Interviewer: The target is the sulfur carrier protein ThiS from Bacteroidales.

Target sequence: MRITINNQPVELSGEYITIAQLMTERGVKSGGTAIALNNRIVRHENWETTKLNEGDSITLISAAFGG

Starting binder: SMKEEVRKFLRFLLENMEKTTDLEVKRYLSNAFISLVKAGIFDYVDDEIEKLAQKILVAIAQNLPELQKEAYRAFKKLEKKLNQ

The predicted pose of the binder on its target:
Amino acid sequence: MRITINNQPVELSGEYITIAQLMTERGVKSGGTAIALNNRIVRHENWETTKLNEGDSITLISAAFGG
Amino acid sequence: SMKEEVRKFLRFLLENMEKTTDLEVKRYLSNAFISLVKAGIFDYVDDEIEKLAQKILVAIAQNLPELQKEAYRAFKKLEKKLNQ
Repeated sequence: MRITINNQPVELSGEYITIAQLMTERGVKSGGTAIALNNRIVRHENWETTKLNEGDSITLISAAFGG
Repeated sequence: SMKEEVRKFLRFLLENMEKTTDLEVKRYLSNAFISLVKAGIFDYVDDEIEKLAQKILVAIAQNLPELQKEAYRAFKKLEKKLNQ
């Protein structure tokens, strides 16, 4: 399955992957990071139940990044 | 009304951020949005303003990594208004 994260292509192995699993694999902590799926913010409480699909666009908005 | 003026300006910001390939123009428009958030734009929030704001925040984070902290702060202000 291919998605993008902040416009970077990412290949995921597996057919059922949630936002929570993706963030754990990438070492992203929930504090200080907001996530949008296809231009819609996904609240942290929904990360474990939000499944990723082929071609999805993920945007990380992080307080740890910035100029 | 103030809500309609906010909607018009956010539509303008988003449309121009999407059309331009010039990062300096994208930065100018992004900072204008951030300034409006600091000035209390989300006091007028409705469904359309929320959707426009989310798209603008996504565009800032994708194109202007140096503004991600400000984008996150703007998101938290939006989130606070929506949870009340």

Designer: Every structure and outcome here comes from computed predictions, not from measured affinities.

Interviewer: The first round is Q68K, in the binder's fourth helix. How does it fare?

Designer: It ranks far worse than the start, which remains the template, the design each mutation builds on. Q68 hydrogen-bonds to the backbone of target S62 and rests against target F65. With lysine, the binder cannot be placed reliably, perhaps because this spot suits a neutral amide better than a charge.

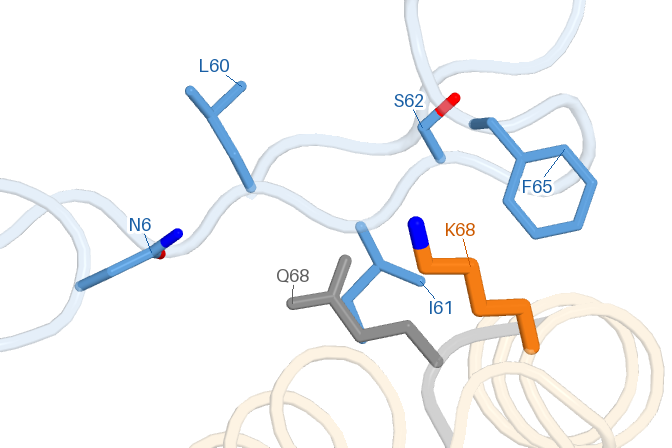
Binder Q68K, with the old side chain gray, the new one orange, and target residues including I61, S62 and F65 blue. The close-ups each come from a single predicted structure, whose polar contacts are dashed; some don't hold up in repeat predictions, and the text doesn't count them.

Interviewer: What about Y72L, one turn along that helix?

Designer: It is far inferior by the score. The tyrosine lies across target G32, T33, A34, I61 and A63, while the leucine variant has no dependable docking position. In this template, the broad ring may help settle the binder.

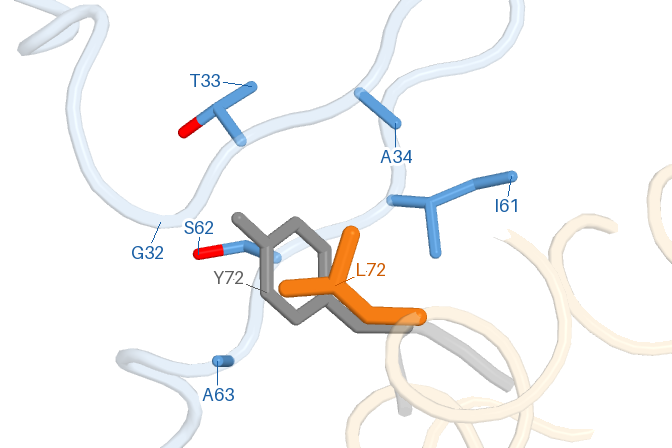
Binder Y72L beside target G32, T33, A34, I61, S62 and A63.

Interviewer: And T21D, in a binder loop?

Designer: The ranking hardly moves, so threonine stays. Neither side chain keeps any contact with the target.

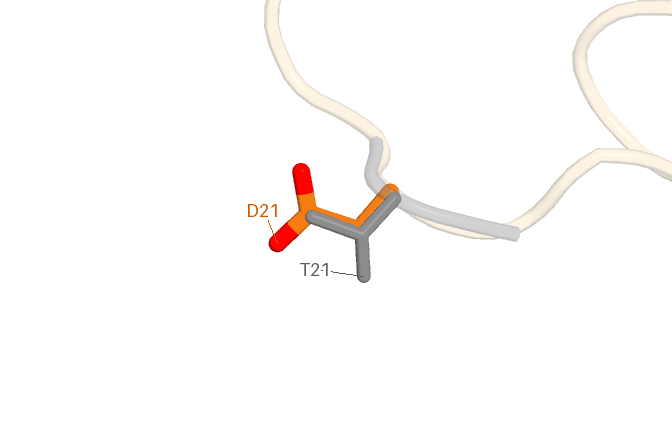
Binder T21D, with no target residue close enough to draw.

Interviewer: What does M2K do in the binder's first helix?

Designer: It ranks about level and is not kept. Methionine has no lasting partner on the target, and lysine finds none.

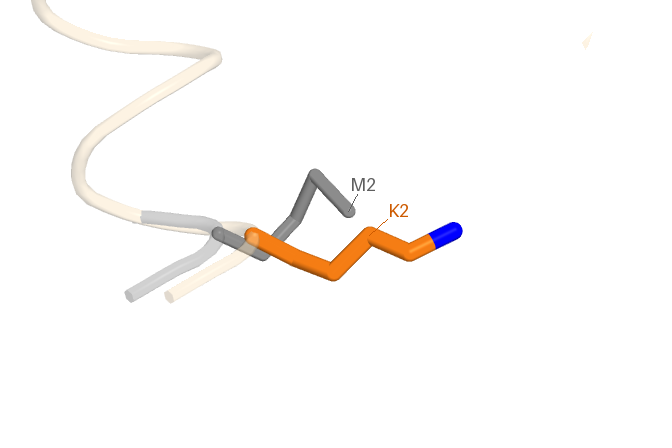
Binder M2K, with no target residue nearby.

Interviewer: Back at binder position 68, how does Q68M do?

Designer: It is predicted to weaken binding greatly. Methionine is similar to glutamine in size but cannot repeat its hydrogen bond to the target S62 backbone, and no trustworthy complex emerges. That suggests lysine's charge was not the whole problem, and the amide itself matters here.

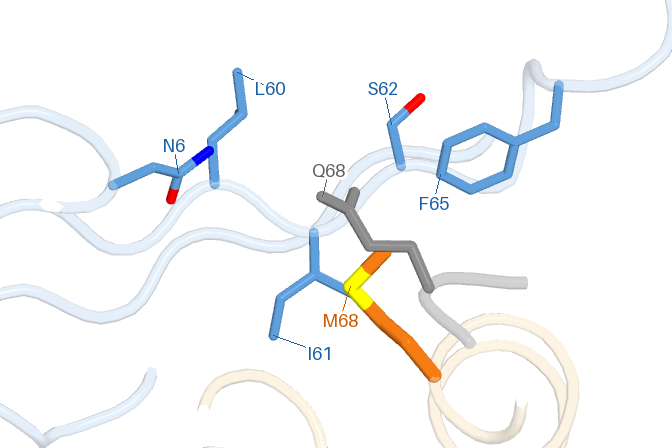
Binder Q68M near target I61, S62 and F65.

Interviewer: E66Q removes a charge from a binder loop. What follows?

Designer: Predicted binding is essentially unchanged, and so is the template. Both residues only graze target G66 and G67, so the charge seems to matter little.

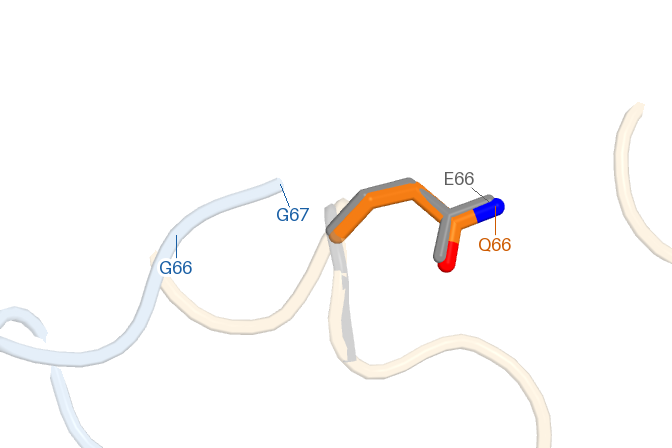
Binder E66Q beside target G66 and G67.

Interviewer: And F9A, which removes a ring from the binder's first helix?

Designer: It scores about the same and is set aside. Neither phenylalanine nor alanine consistently reaches the target.

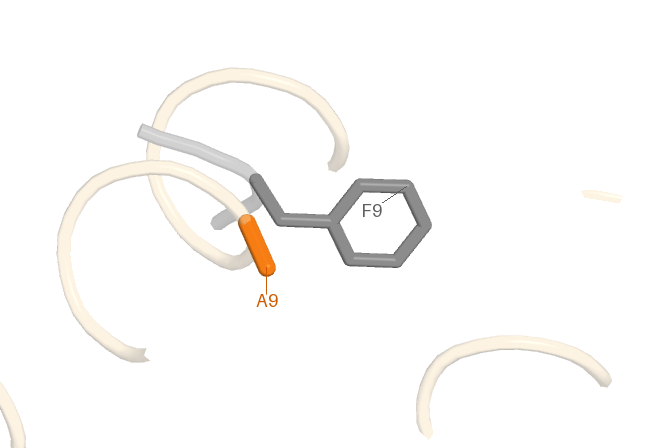
Binder F9A, with no target residue within drawing range.

Interviewer: How about A61H, in the binder's third helix?

Designer: That ranks much worse. The alanine sits against target I61, and with histidine the binder's placement becomes uncertain. Probably there is room for a methyl group but not for a polar ring.

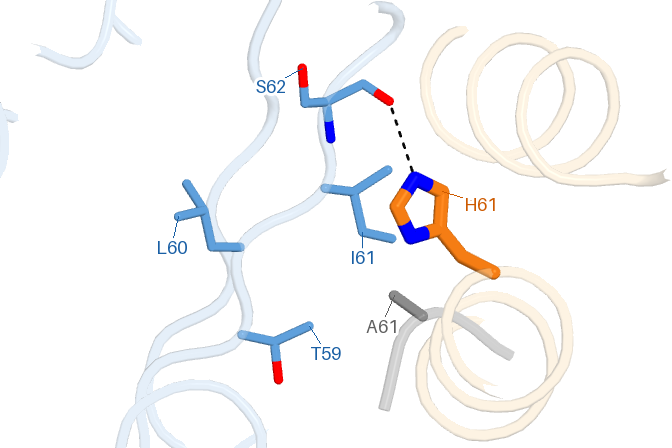
Binder A61H facing target T59, L60, I61 and S62.

Interviewer: In the same helix, what happens with Q54T?

Designer: It ranks better and becomes the template. Glutamine touched target I41 and hydrogen-bonded to its backbone, whereas the shorter threonine rests on target N39 and R40. Binder E50 gains a salt bridge to target R40, binder Q62 gains a hydrogen bond to target N7, and binder K55 replaces V58 against target N39. The smaller residue may let the helix settle more favorably.

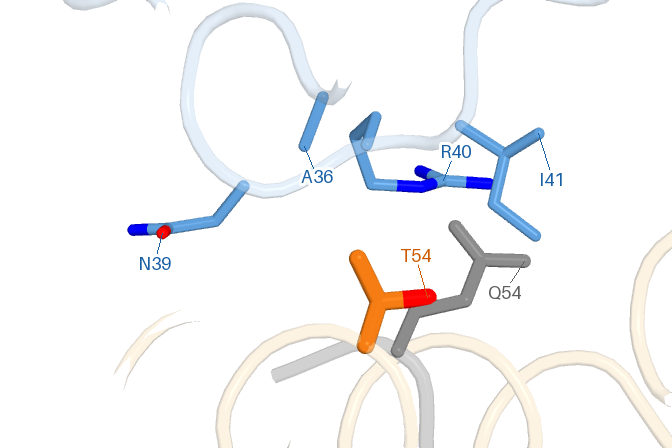
Binder Q54T with target A36, N39, R40 and I41.

Interviewer: How does T21D do on this template?

Designer: Again it is about even, and is not adopted. The loop position still has no stable target contact. Binder E50 picks up target I41 and binder Q68 picks up target F65, without evident benefit.

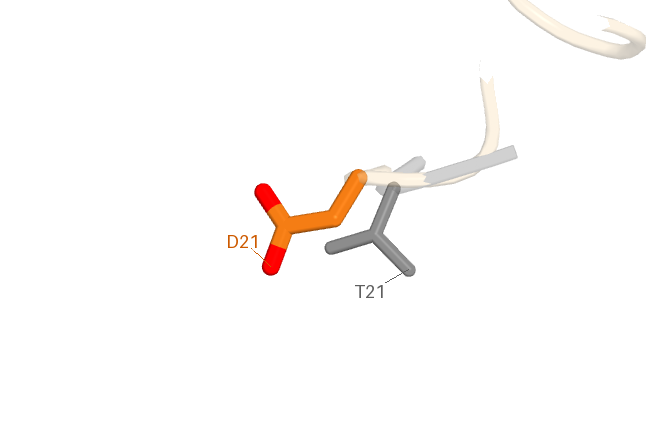
Binder T21D, with no target residue near enough to show.

Interviewer: What of L57Y, in the binder's third helix?

Designer: By the score it is inferior. Leucine only brushed target I61, and tyrosine presses against it. But binder A61 and Q68 lose their contacts with that isoleucine, and Q68 stops packing against target S62, although binder Q62 gains packing with target N7. The larger ring appears to displace useful neighbors.

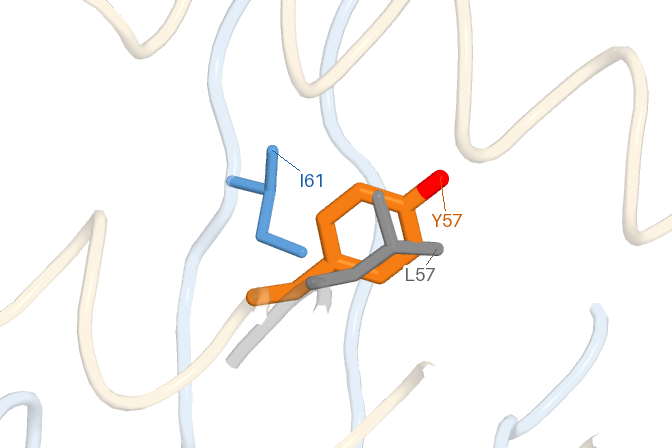
Binder L57Y next to target I61.

Interviewer: And R7K, in the binder's first helix?

Designer: There is no real change in rank, so arginine stays. The mutation preserves the positive charge, and neither residue engages the target steadily.

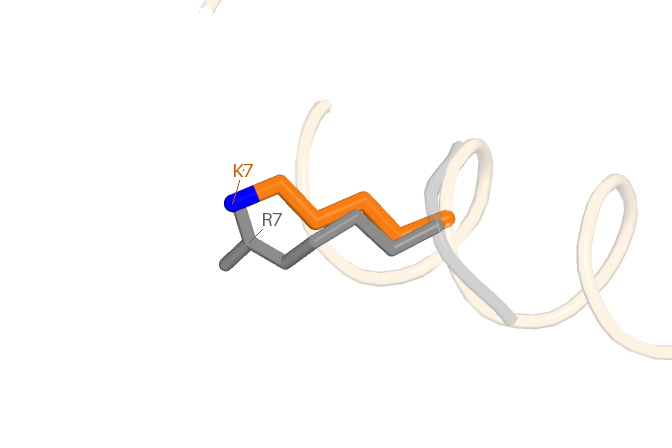
Binder R7K, with no target residue in the vicinity.

Interviewer: E79R reverses a charge in the binder's fourth helix. What is the result?

Designer: It is predicted to weaken binding. Glutamate lay against target R43, while arginine holds no contact, plausibly because like charges repel. Binder E50 also loses its salt bridge to target R40, and binder K51 moves off that residue. New contacts from binder T54 and Q62 to target I41 and N7, respectively, apparently do not compensate.

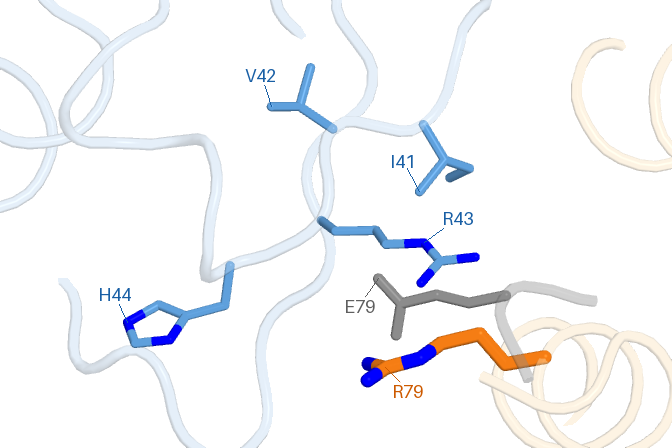
Binder E79R near target I41, V42, R43 and H44.

Interviewer: What about the opposite reversal in that helix, K76E?

Designer: This one is superior by the score and joins Q54T in the template. Neither residue has a persistent target contact, so local contacts do not explain it. Elsewhere, binder E50 now touches target I41 and hydrogen-bonds to its backbone, and binder E79 bonds to the backbone of target H44, while binder Q68 loses packing with target S62. The effect may be indirect.

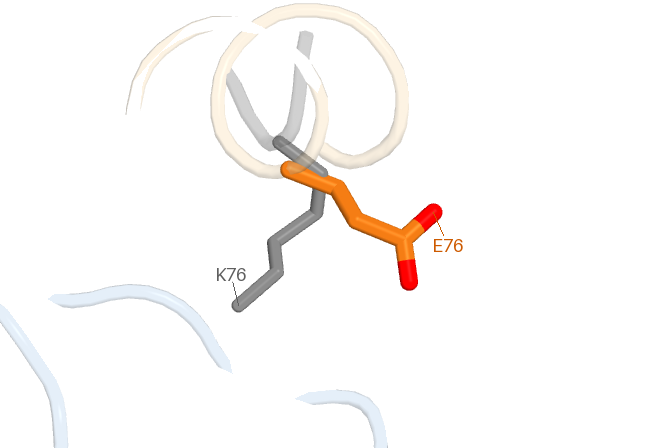
Binder K76E, with no target residue close enough to appear.

Interviewer: How does the binder take Q68L?

Designer: It ranks far worse. Glutamine touched target I61 and F65 and bonded to the S62 backbone, and leucine yields no reliable arrangement. Like lysine and methionine, it lacks the amide, so hydrophobic bulk seems to be no substitute.

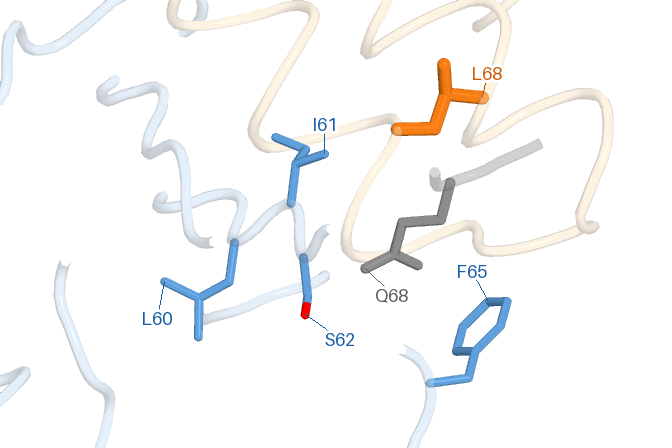
Binder Q68L laid onto the earlier design's pose, with target L60, I61, S62 and F65.

Interviewer: This round repeats Y72L, now alongside Q54T and K76E. How does it rank?

Designer: Better, and it is carried forward. Leucine keeps tyrosine's contacts with target G32, T33, A34, I61 and A63, giving up S62. Binder Q68 also loses its hydrogen bond to target S62, so that bond is not always needed. These contacts do not explain the gain. Perhaps the earlier mutations steady the binder enough for a smaller hydrophobic residue to serve, though neither is isolated as the cause.

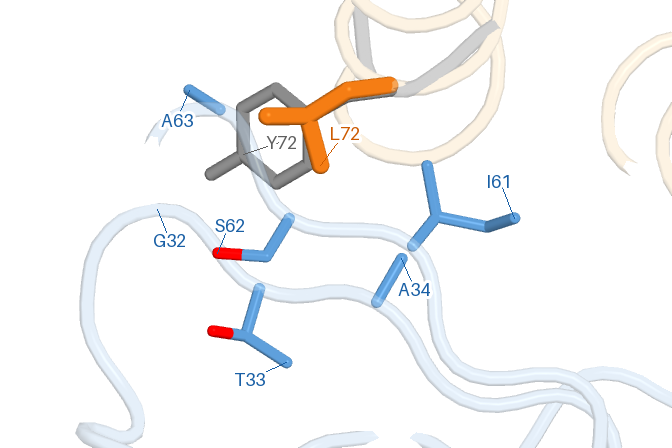
Binder Y72L among target G32, T33, A34, I61, S62 and A63.

Interviewer: Further along the binder's fourth helix, what does L82V do?

Designer: Predicted binding weakens sharply. L82 made a backbone hydrogen bond with target R43, whereas valine only skims target I41 and R43. Binder E50 loses its hold on target I41, and binder E79 shifts its packing from target H44 to I41. Valine is shorter and less suited to helices, which may disturb this end of the interface.

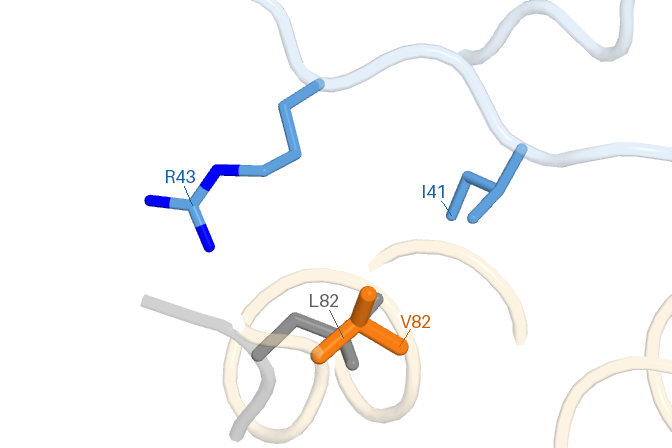
Binder L82V beside target I41 and R43.

Interviewer: And Q62L, in the binder's third helix?

Designer: It ranks better and is kept. In the template, glutamine makes only glancing contact with target N7 and T59, while leucine nestles against target N6 and T59. It probably fits the nonpolar portions of those polar residues.

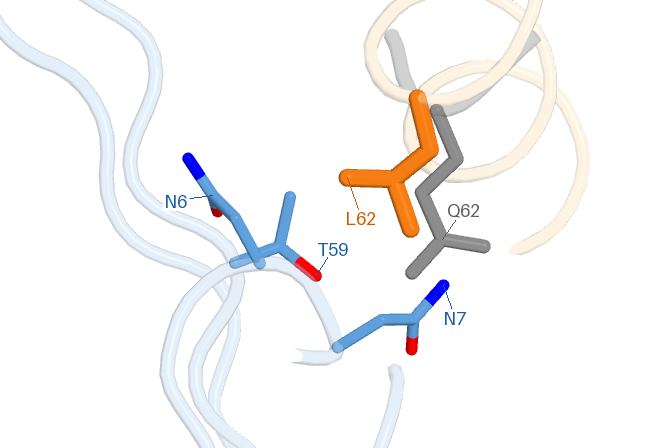
Binder Q62L with target N6, N7 and T59.

Interviewer: Which design is best overall?

Designer: The one combining Q54T, Q62L, Y72L and K76E. It ranks far better than the start, and its interface is predicted with confidence.

Final binder: SMKEEVRKFLRFLLENMEKTTDLEVKRYLSNAFISLVKAGIFDYVDDEIEKLATKILVAIALNLPELQKEALRAFEKLEKKLNQ

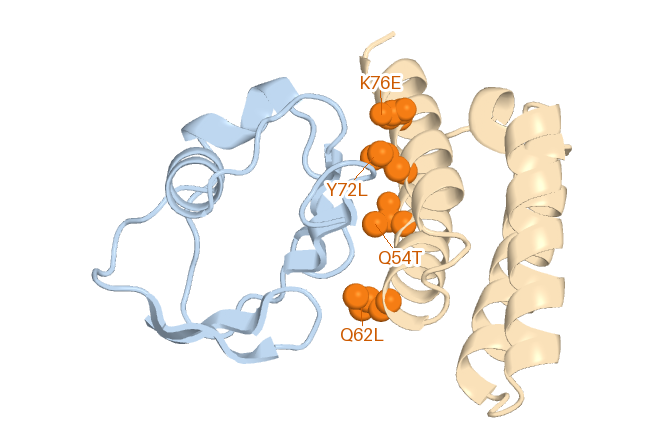
The whole final complex, with the target pale blue, the binder pale orange, and side chains that differ from the start as orange spheres.

Interviewer: So what does this target want from a binder?

Designer: The predictions favor hydrophobic side chains over the target's strands and adjoining loops. Binder V58 and L62 cover target T59, a small binder A61 meets target I61, binder L72 and F75 share target A34 and I61, and binder L78 rests on target I41.

Beside that patch, they favor acidic and polar partners. Binder D47 and E50 form salt bridges with target R40, compact binder T54 sits on target N39 and R40, binder E79 meets target R43 and H44, and binder N83 hydrogen-bonds to target R43. They also favor glutamate at binder position 76 and keeping binder Q68 and L82.

On the binder, they disfavor large rings at 57 and 61, arginine at 79 and valine at 82, while the mutations tried in the first helix and loops make little difference. Leucine at 72 is favored only in the later template, so a mutation's predicted value depends on the design around it.